Side-chain replacements in a minibinder against a Methanosarcinales DNA repair methyltransferase

An asparagine at the end of a short helix marks the site considered here on methylated-DNA--[protein]-cysteine S-methyltransferase from Methanosarcinales. Earlier in the same helix come small and acidic residues, and alongside it runs the target's N-terminal strand, whose backbone is available for pairing. All structures and outcomes described here are computed predictions, and none comes from an assay.

The target sequence is: MRYTLSTDTLTVTVTLDHSIVKKVTLREADQSVEDVVESGVDLLDEISAYLNGGRVDFSRYAVDLEGLTDFQRRVLGKVRQIPYGVVVTYGTLARELQTSPRAIGNALSRNPAPIVIPCHRVIGKHGIGGFTSGVAIKEHLLQIEGISIDPSSNK

The starting design is a minibinder of 83 residues: ERRVRVQSLSRIVFRPGRDGNEEALERARRELEKMSERQLRSALYVARAARRAARRYLGPSPEEAFYRELERIVEEILRERRR

The starting design meets the target in two main ways. Its first strand pairs with the target's strand through backbone hydrogen bonds to target R2 and T4. Its second helix lies across the target helix from D45 to the asparagine, N52, and reaches the loop beyond, which carries target R55, V56, D57 and R60. Each variant is made from the best design so far and compared with it, and every replacement is in the binder.

V4I, in the binder's first strand, gives a better predicted binder. The valine makes a backbone hydrogen bond with target T4. The isoleucine keeps it, extends the pairing to target S6 and rests against target L5 and L44, while binder R5 gains contact with target D35. Both side chains are branched at the beta carbon, which suits a strand, and the extra carbon of isoleucine probably helps it reach the nonpolar surface between the target's strand and helix. V4I is carried forward.

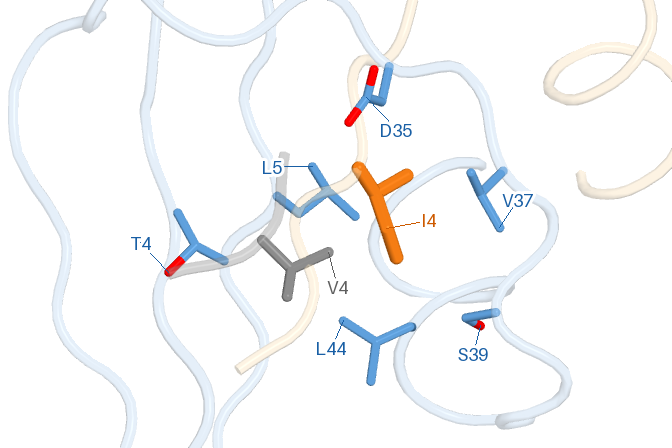
V4I, with the old binder laid onto the new pose, showing the old side chain in gray, the new one in orange and target residues including T4, L5 and L44 in blue. Here and below, any dashes link polar atoms that lie close in one sampled model; a bond that most other predictions lack is treated as absent in the text.

R15L, in the loop after the first strand, is predicted to be severely damaging. The arginine only grazes target Q143, yet with leucine the binder can no longer be placed reliably on the target. So faint a contact does not explain the result, although the arginine may matter to the binder's own fold. R15 stays.

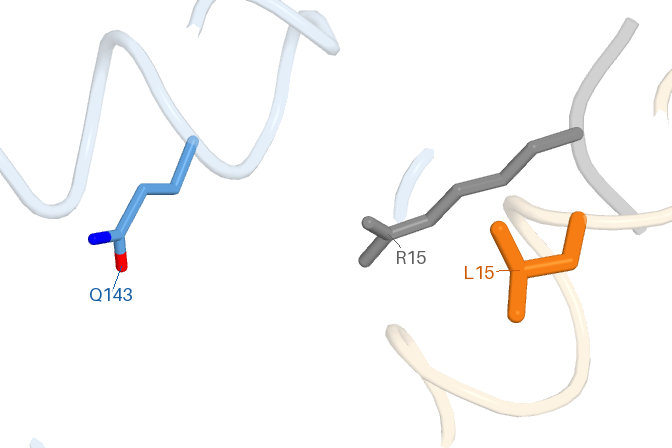
R15L beside target Q143.

S42T, in the second helix, yields a far poorer predicted binder. The serine has no consistent contact with the target, and the threonine variant has no dependable docked position, so the contacts offer no explanation. One possibility is that a beta-branched side chain fits badly at this point in the helix. The serine is retained.

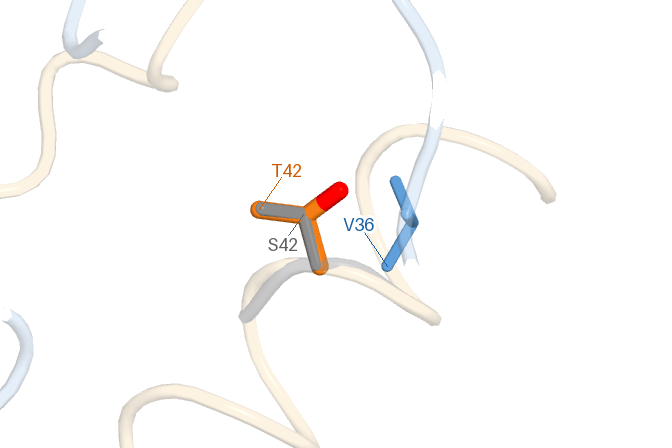
S42T near target V36, with the variant laid onto the earlier design's pose.

S10L+L58Q, which alters the loop after the strand and the loop after the second helix, is predicted to be advantageous. Where the serine only brushes target N52, the leucine lies against it. At binder position 58 the trend is reversed, since leucine leans on target R55 and glutamine hardly reaches it. Binder R5 also loses a contact with target V33. Better coverage of N52 is a plausible benefit, as is a polar residue in a loop that may be exposed, but neither replacement is tested alone. Both are carried forward.

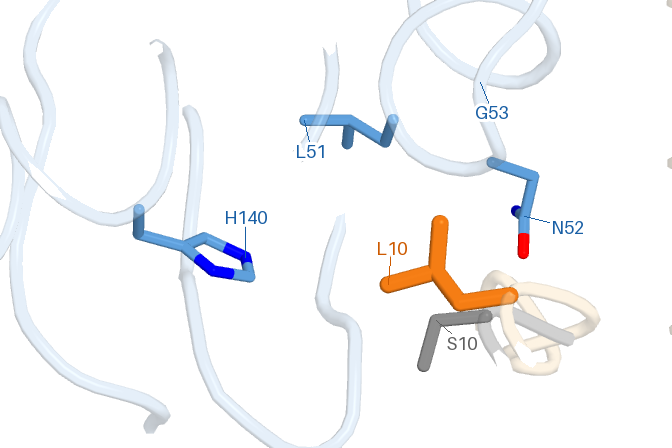
S10L with target L51, N52, G53 and H140.

With R56H, near the end of the second helix, the design becomes a much poorer predicted binder. The arginine forms a salt bridge with target E46 and lies against target R60, despite their like charges. The histidine variant settles into no trustworthy arrangement on the target. Histidine is shorter and mostly uncharged at neutral pH, so loss of the salt bridge is a likely contributor. The replacement is discarded.

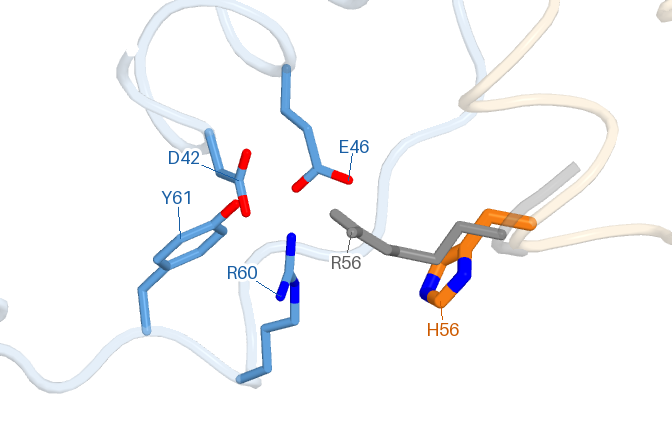
R56H with target D42, E46, R60 and Y61.

I4L, in the first strand, is predicted to be tolerated, with no clear gain or loss. Isoleucine pairs with the backbone of target T4 and S6 and, in the current model, touches target S39 and L44. Leucine keeps those side-chain contacts and adds target L5 and V37, but loses the hydrogen bond to S6. Broader packing may be offsetting less complete strand pairing. The best design so far keeps I4.

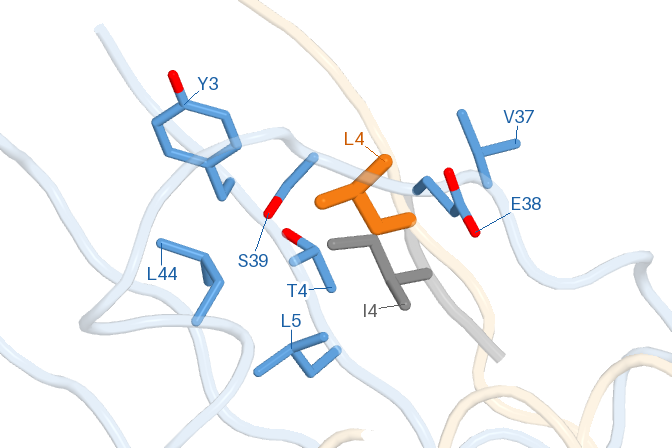
I4L among target residues including T4, L5, V37, S39 and L44.

Q7N, just past the first strand, makes a poorer predicted binder. The glutamine residue is joined to target N52 by a backbone hydrogen bond, whereas the asparagine makes only glancing contact, and binder L10 also comes away from N52. Both side chains end in an amide and differ by a single methylene, so the effect probably arises from a shift in the loop's shape. Q7 remains.

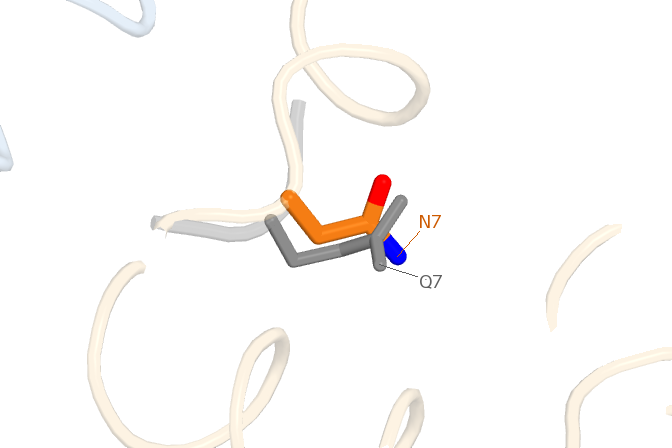
Q7N, with no target residue close enough to be drawn.

R52H, in the second helix of the binder, is predicted to be strongly damaging. Neither residue holds a persistent contact with the target in this comparison, which leaves the size of the loss unexplained. The arginine does form a salt bridge with target D45 in the starting design, so its charge may still be useful near that acidic patch. It is kept.

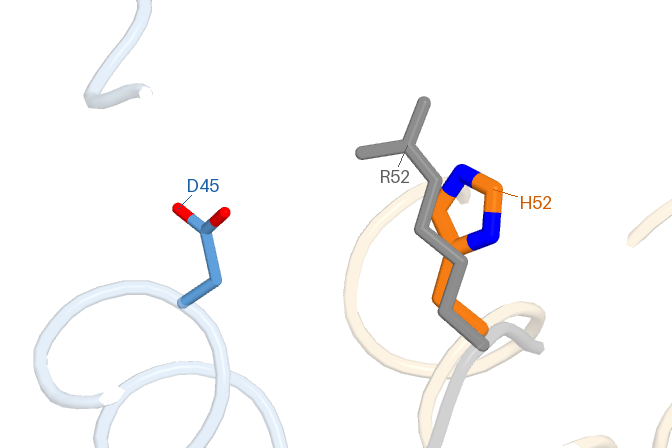
R52H near target D45.

A50L, also in the second helix, produces a better predicted binder. The alanine scarcely reaches target A49, while the leucine sits against both target A49 and N52. Further along, binder Y57 gains contact with target R55, but gives up its packing and hydrogen bond with target E46 and its hydrogen bond to the backbone of target D57. The small target alanine seems to leave room for a larger nonpolar partner, and filling that room apparently outweighs the lost bonds. A50L joins V4I, S10L and L58Q in the best design so far.

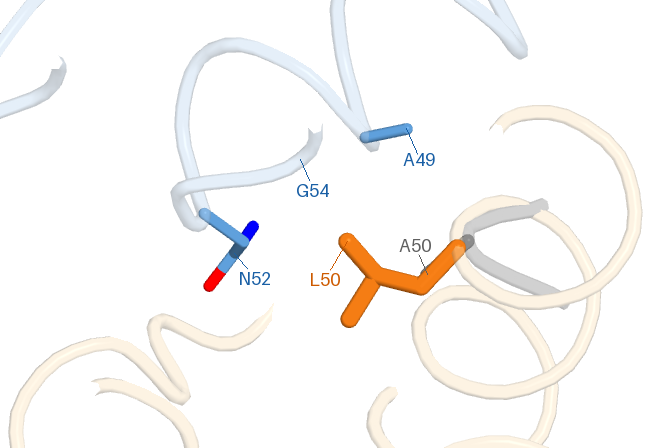
A50L with target A49, N52 and G54.

R3L+A49L, one replacement in the strand and one in the second helix, is predicted to be damaging. Binder R3 only skims target T4, V33, D35 and V36, and its leucine successor rests on T4. Binder position 49 touches target D45 as either alanine or leucine. The surrounding contacts rearrange: among the gains are a backbone hydrogen bond from binder R5 to target V37 and a salt bridge from binder R38 to target D35. However, binder E1 loses its hydrogen bond to target T4, and binder V6 and Y45 lose their packing with target L5 and D45, respectively. A leucine may crowd the aspartate, but the two replacements cannot be judged separately. Neither is kept.

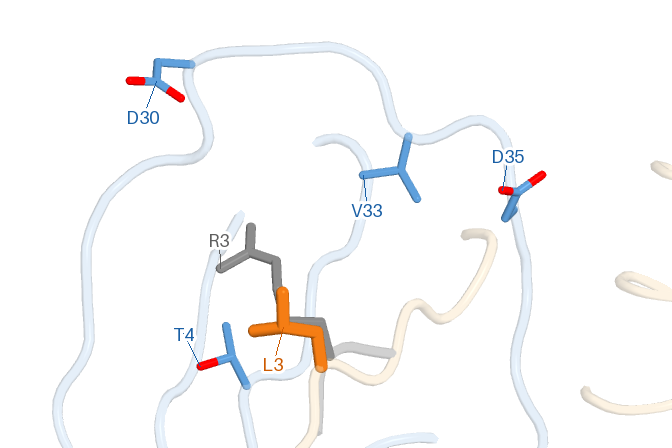
R3L with target T4, D30, V33 and D35.

L9V, in the loop after the strand, leads to a poorer predicted binder. The leucine residue has a backbone hydrogen bond to target N52, which dwindles to a marginal contact with valine, and binder L10 again loses its hold on N52. New contact between binder A49 and target A49, and a hydrogen bond from binder Q58 to target R55, evidently do not compensate. Branching close to the backbone may bend the loop away from the asparagine. L9 stays.

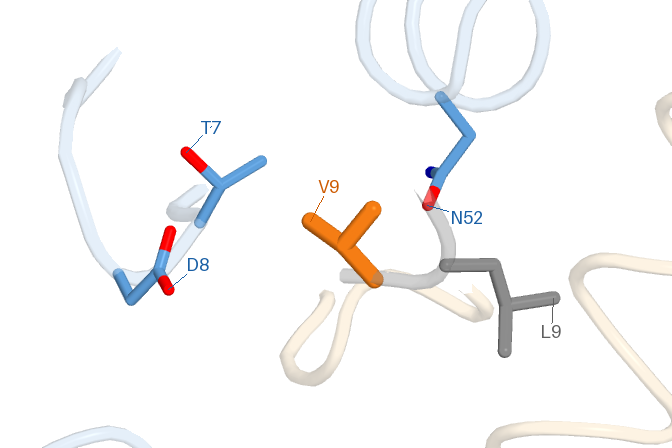
L9V with target T7, D8 and N52.

Y57E, at the end of the second helix, is predicted to be damaging. The tyrosine spreads across target R55, V56 and D57. Glutamate makes a hydrogen bond to the backbone of D57, but forfeits that packing and brings a negative charge close to the aspartate's own. Both the missing ring and the repulsion could contribute, and the tyrosine is retained.

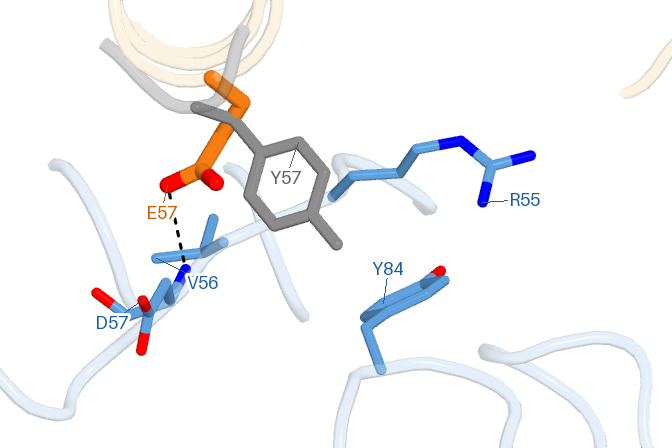
Y57E with target R55, V56, D57 and Y84.

The variant V13Q+Y57D, which combines a loop replacement with one at the helix end, is a poorer predicted binder. Binder position 13 remains peripheral, with valine grazing target N52 and glutamine grazing N52 and G53. The aspartate keeps only a faint contact with target R55 in place of the tyrosine's broad packing, although binder R5 and V6 gain contacts with target T7. The result agrees with Y57E in suggesting that an acid cannot stand in for the ring, but V13Q may share responsibility. Both are set aside.

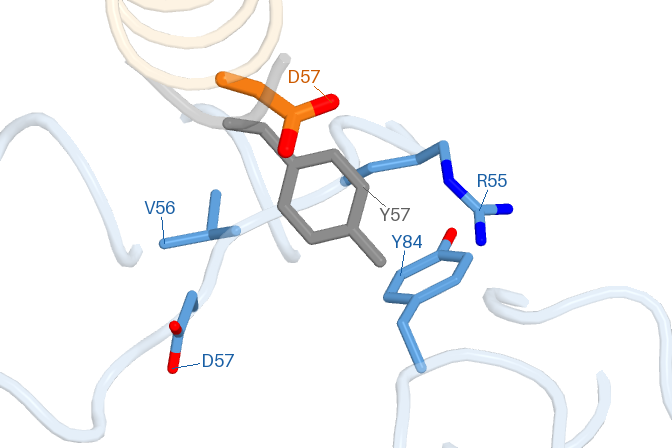
Y57D with target R55, V56, D57 and Y84.

R3K, in the first strand, is predicted to be neutral. The arginine's light contacts with target T4, V33, D35 and V36 give way to a lysine resting on V33, and binder E63 gains contact with target R55. The two long, positive side chains appear interchangeable here, and R3 is left in place.

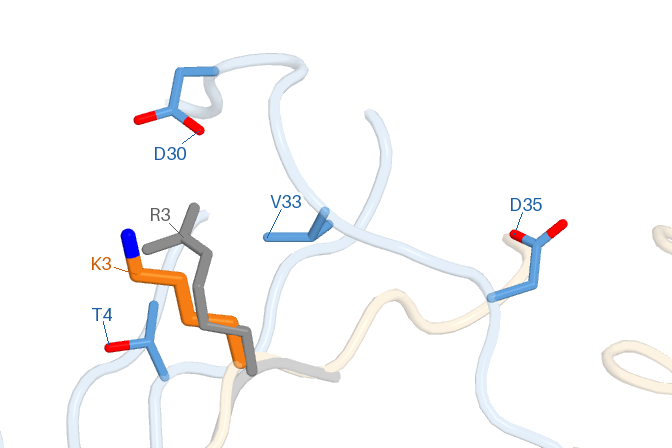
R3K with target T4, D30, V33 and D35.

S8N, in the loop after the strand, leaves predicted binding about the same. The serine lies at the fringe of target D8 and N52, whereas the asparagine touches D8 and forms a hydrogen bond with it. Binder V6 also gains contact with target T7. A surface hydrogen bond competes with water, which may be why this one brings no clear benefit. The serine stays.

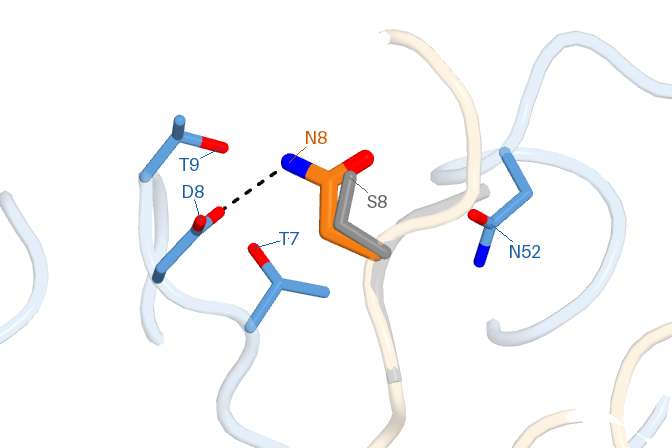
S8N with target T7, D8, T9 and N52.

L50M, in the second helix, is predicted to be tolerated but no improvement. Methionine covers target A49 and N52 as leucine does, and extends to target G54. Elsewhere, binder R48 gains a salt bridge with target E38, binder V6 touches target T7, and binder Y57 trades contact with target R55 for a hydrogen bond to target E46. Either of these larger nonpolar side chains seems able to fill the space that alanine leaves. The best design so far keeps L50.

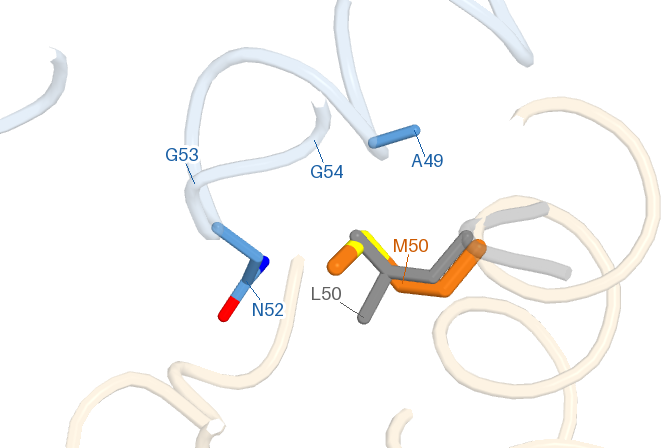
L50M with target A49, N52, G53 and G54.

V13I, in the loop after the strand, gives neither a better nor a poorer predicted binder. Both residues only brush target N52, so the added carbon appears to find no useful surface. The valine is retained.

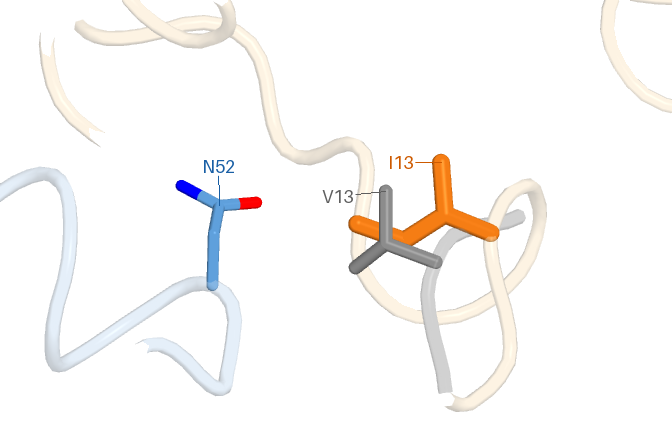
V13I beside target N52.

R56W, near the end of the second helix, is predicted to be damaging. The arginine's salt bridge with target E46 and its packing against target R60 are reduced to slight contacts with each. Binder Y57 exchanges target R55 for a hydrogen bond to target E46, binder R38 gains a salt bridge with target D35, and binder V6 touches target T7, without making up the loss. Together with R56H, this suggests that the position needs reach and positive charge, which neither ring supplies. R56 is kept.

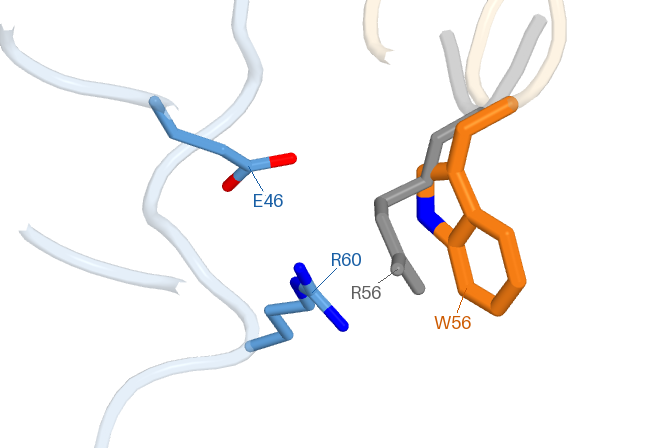
R56W with target E46 and R60.

The best design overall is V4I+S10L+A50L+L58Q. It is a far better predicted binder than the starting design, and its interface is modelled with confidence.

Its sequence is: ERRIRVQSLLRIVFRPGRDGNEEALERARRELEKMSERQLRSALYVARALRRAARRYQGPSPEEAFYRELERIVEEILRERRR

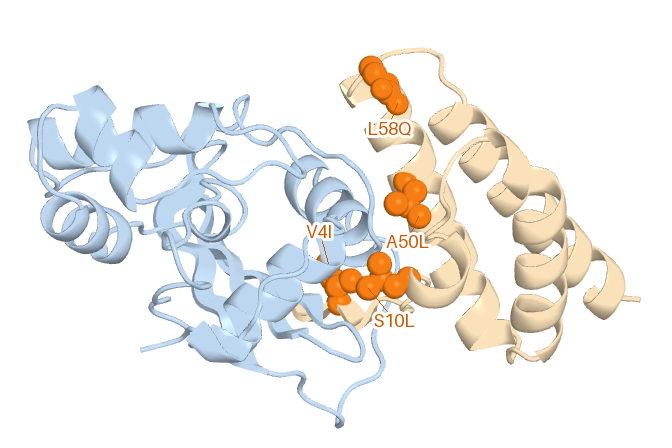
The whole final complex, with the target in pale blue, the binder in pale orange and the side chains that differ from the start as orange spheres.

Against this target, the predictions favor a binder that pairs with the N-terminal strand and covers the neighboring helix. Binder R2, I4 and V6 supply the backbone pairing with target R2, T4 and S6, and position 4 does better with a nonpolar side chain the size of isoleucine or leucine than with valine. Target N52 is approached by both the loop and the second helix, through a backbone hydrogen bond at binder L9 and packing from binder L10, V46 and L50. Leucine or methionine suits position 50, while the benefit of L10 is seen only together with Q58.

Around the target's acidic residues, the favored design uses tyrosines and positive charge. Binder Y45 forms hydrogen bonds with target D45 and S48, with the small binder A49 beside it, and binder R56 pairs with target E46. Binder Y57 lays its ring over the target loop from R55 to D57.

The predictions disfavor an acid at binder position 57, histidine or tryptophan at 56, the paired leucines at 3 and 49, and loop replacements such as Q7N and L9V that loosen contact with target N52. They also favor keeping binder R15, S42 and R52, where the replacements tried are very costly despite little direct contact. Conservative replacements at binder positions 3, 8 and 13 are tolerated, but add nothing clear to predicted binding.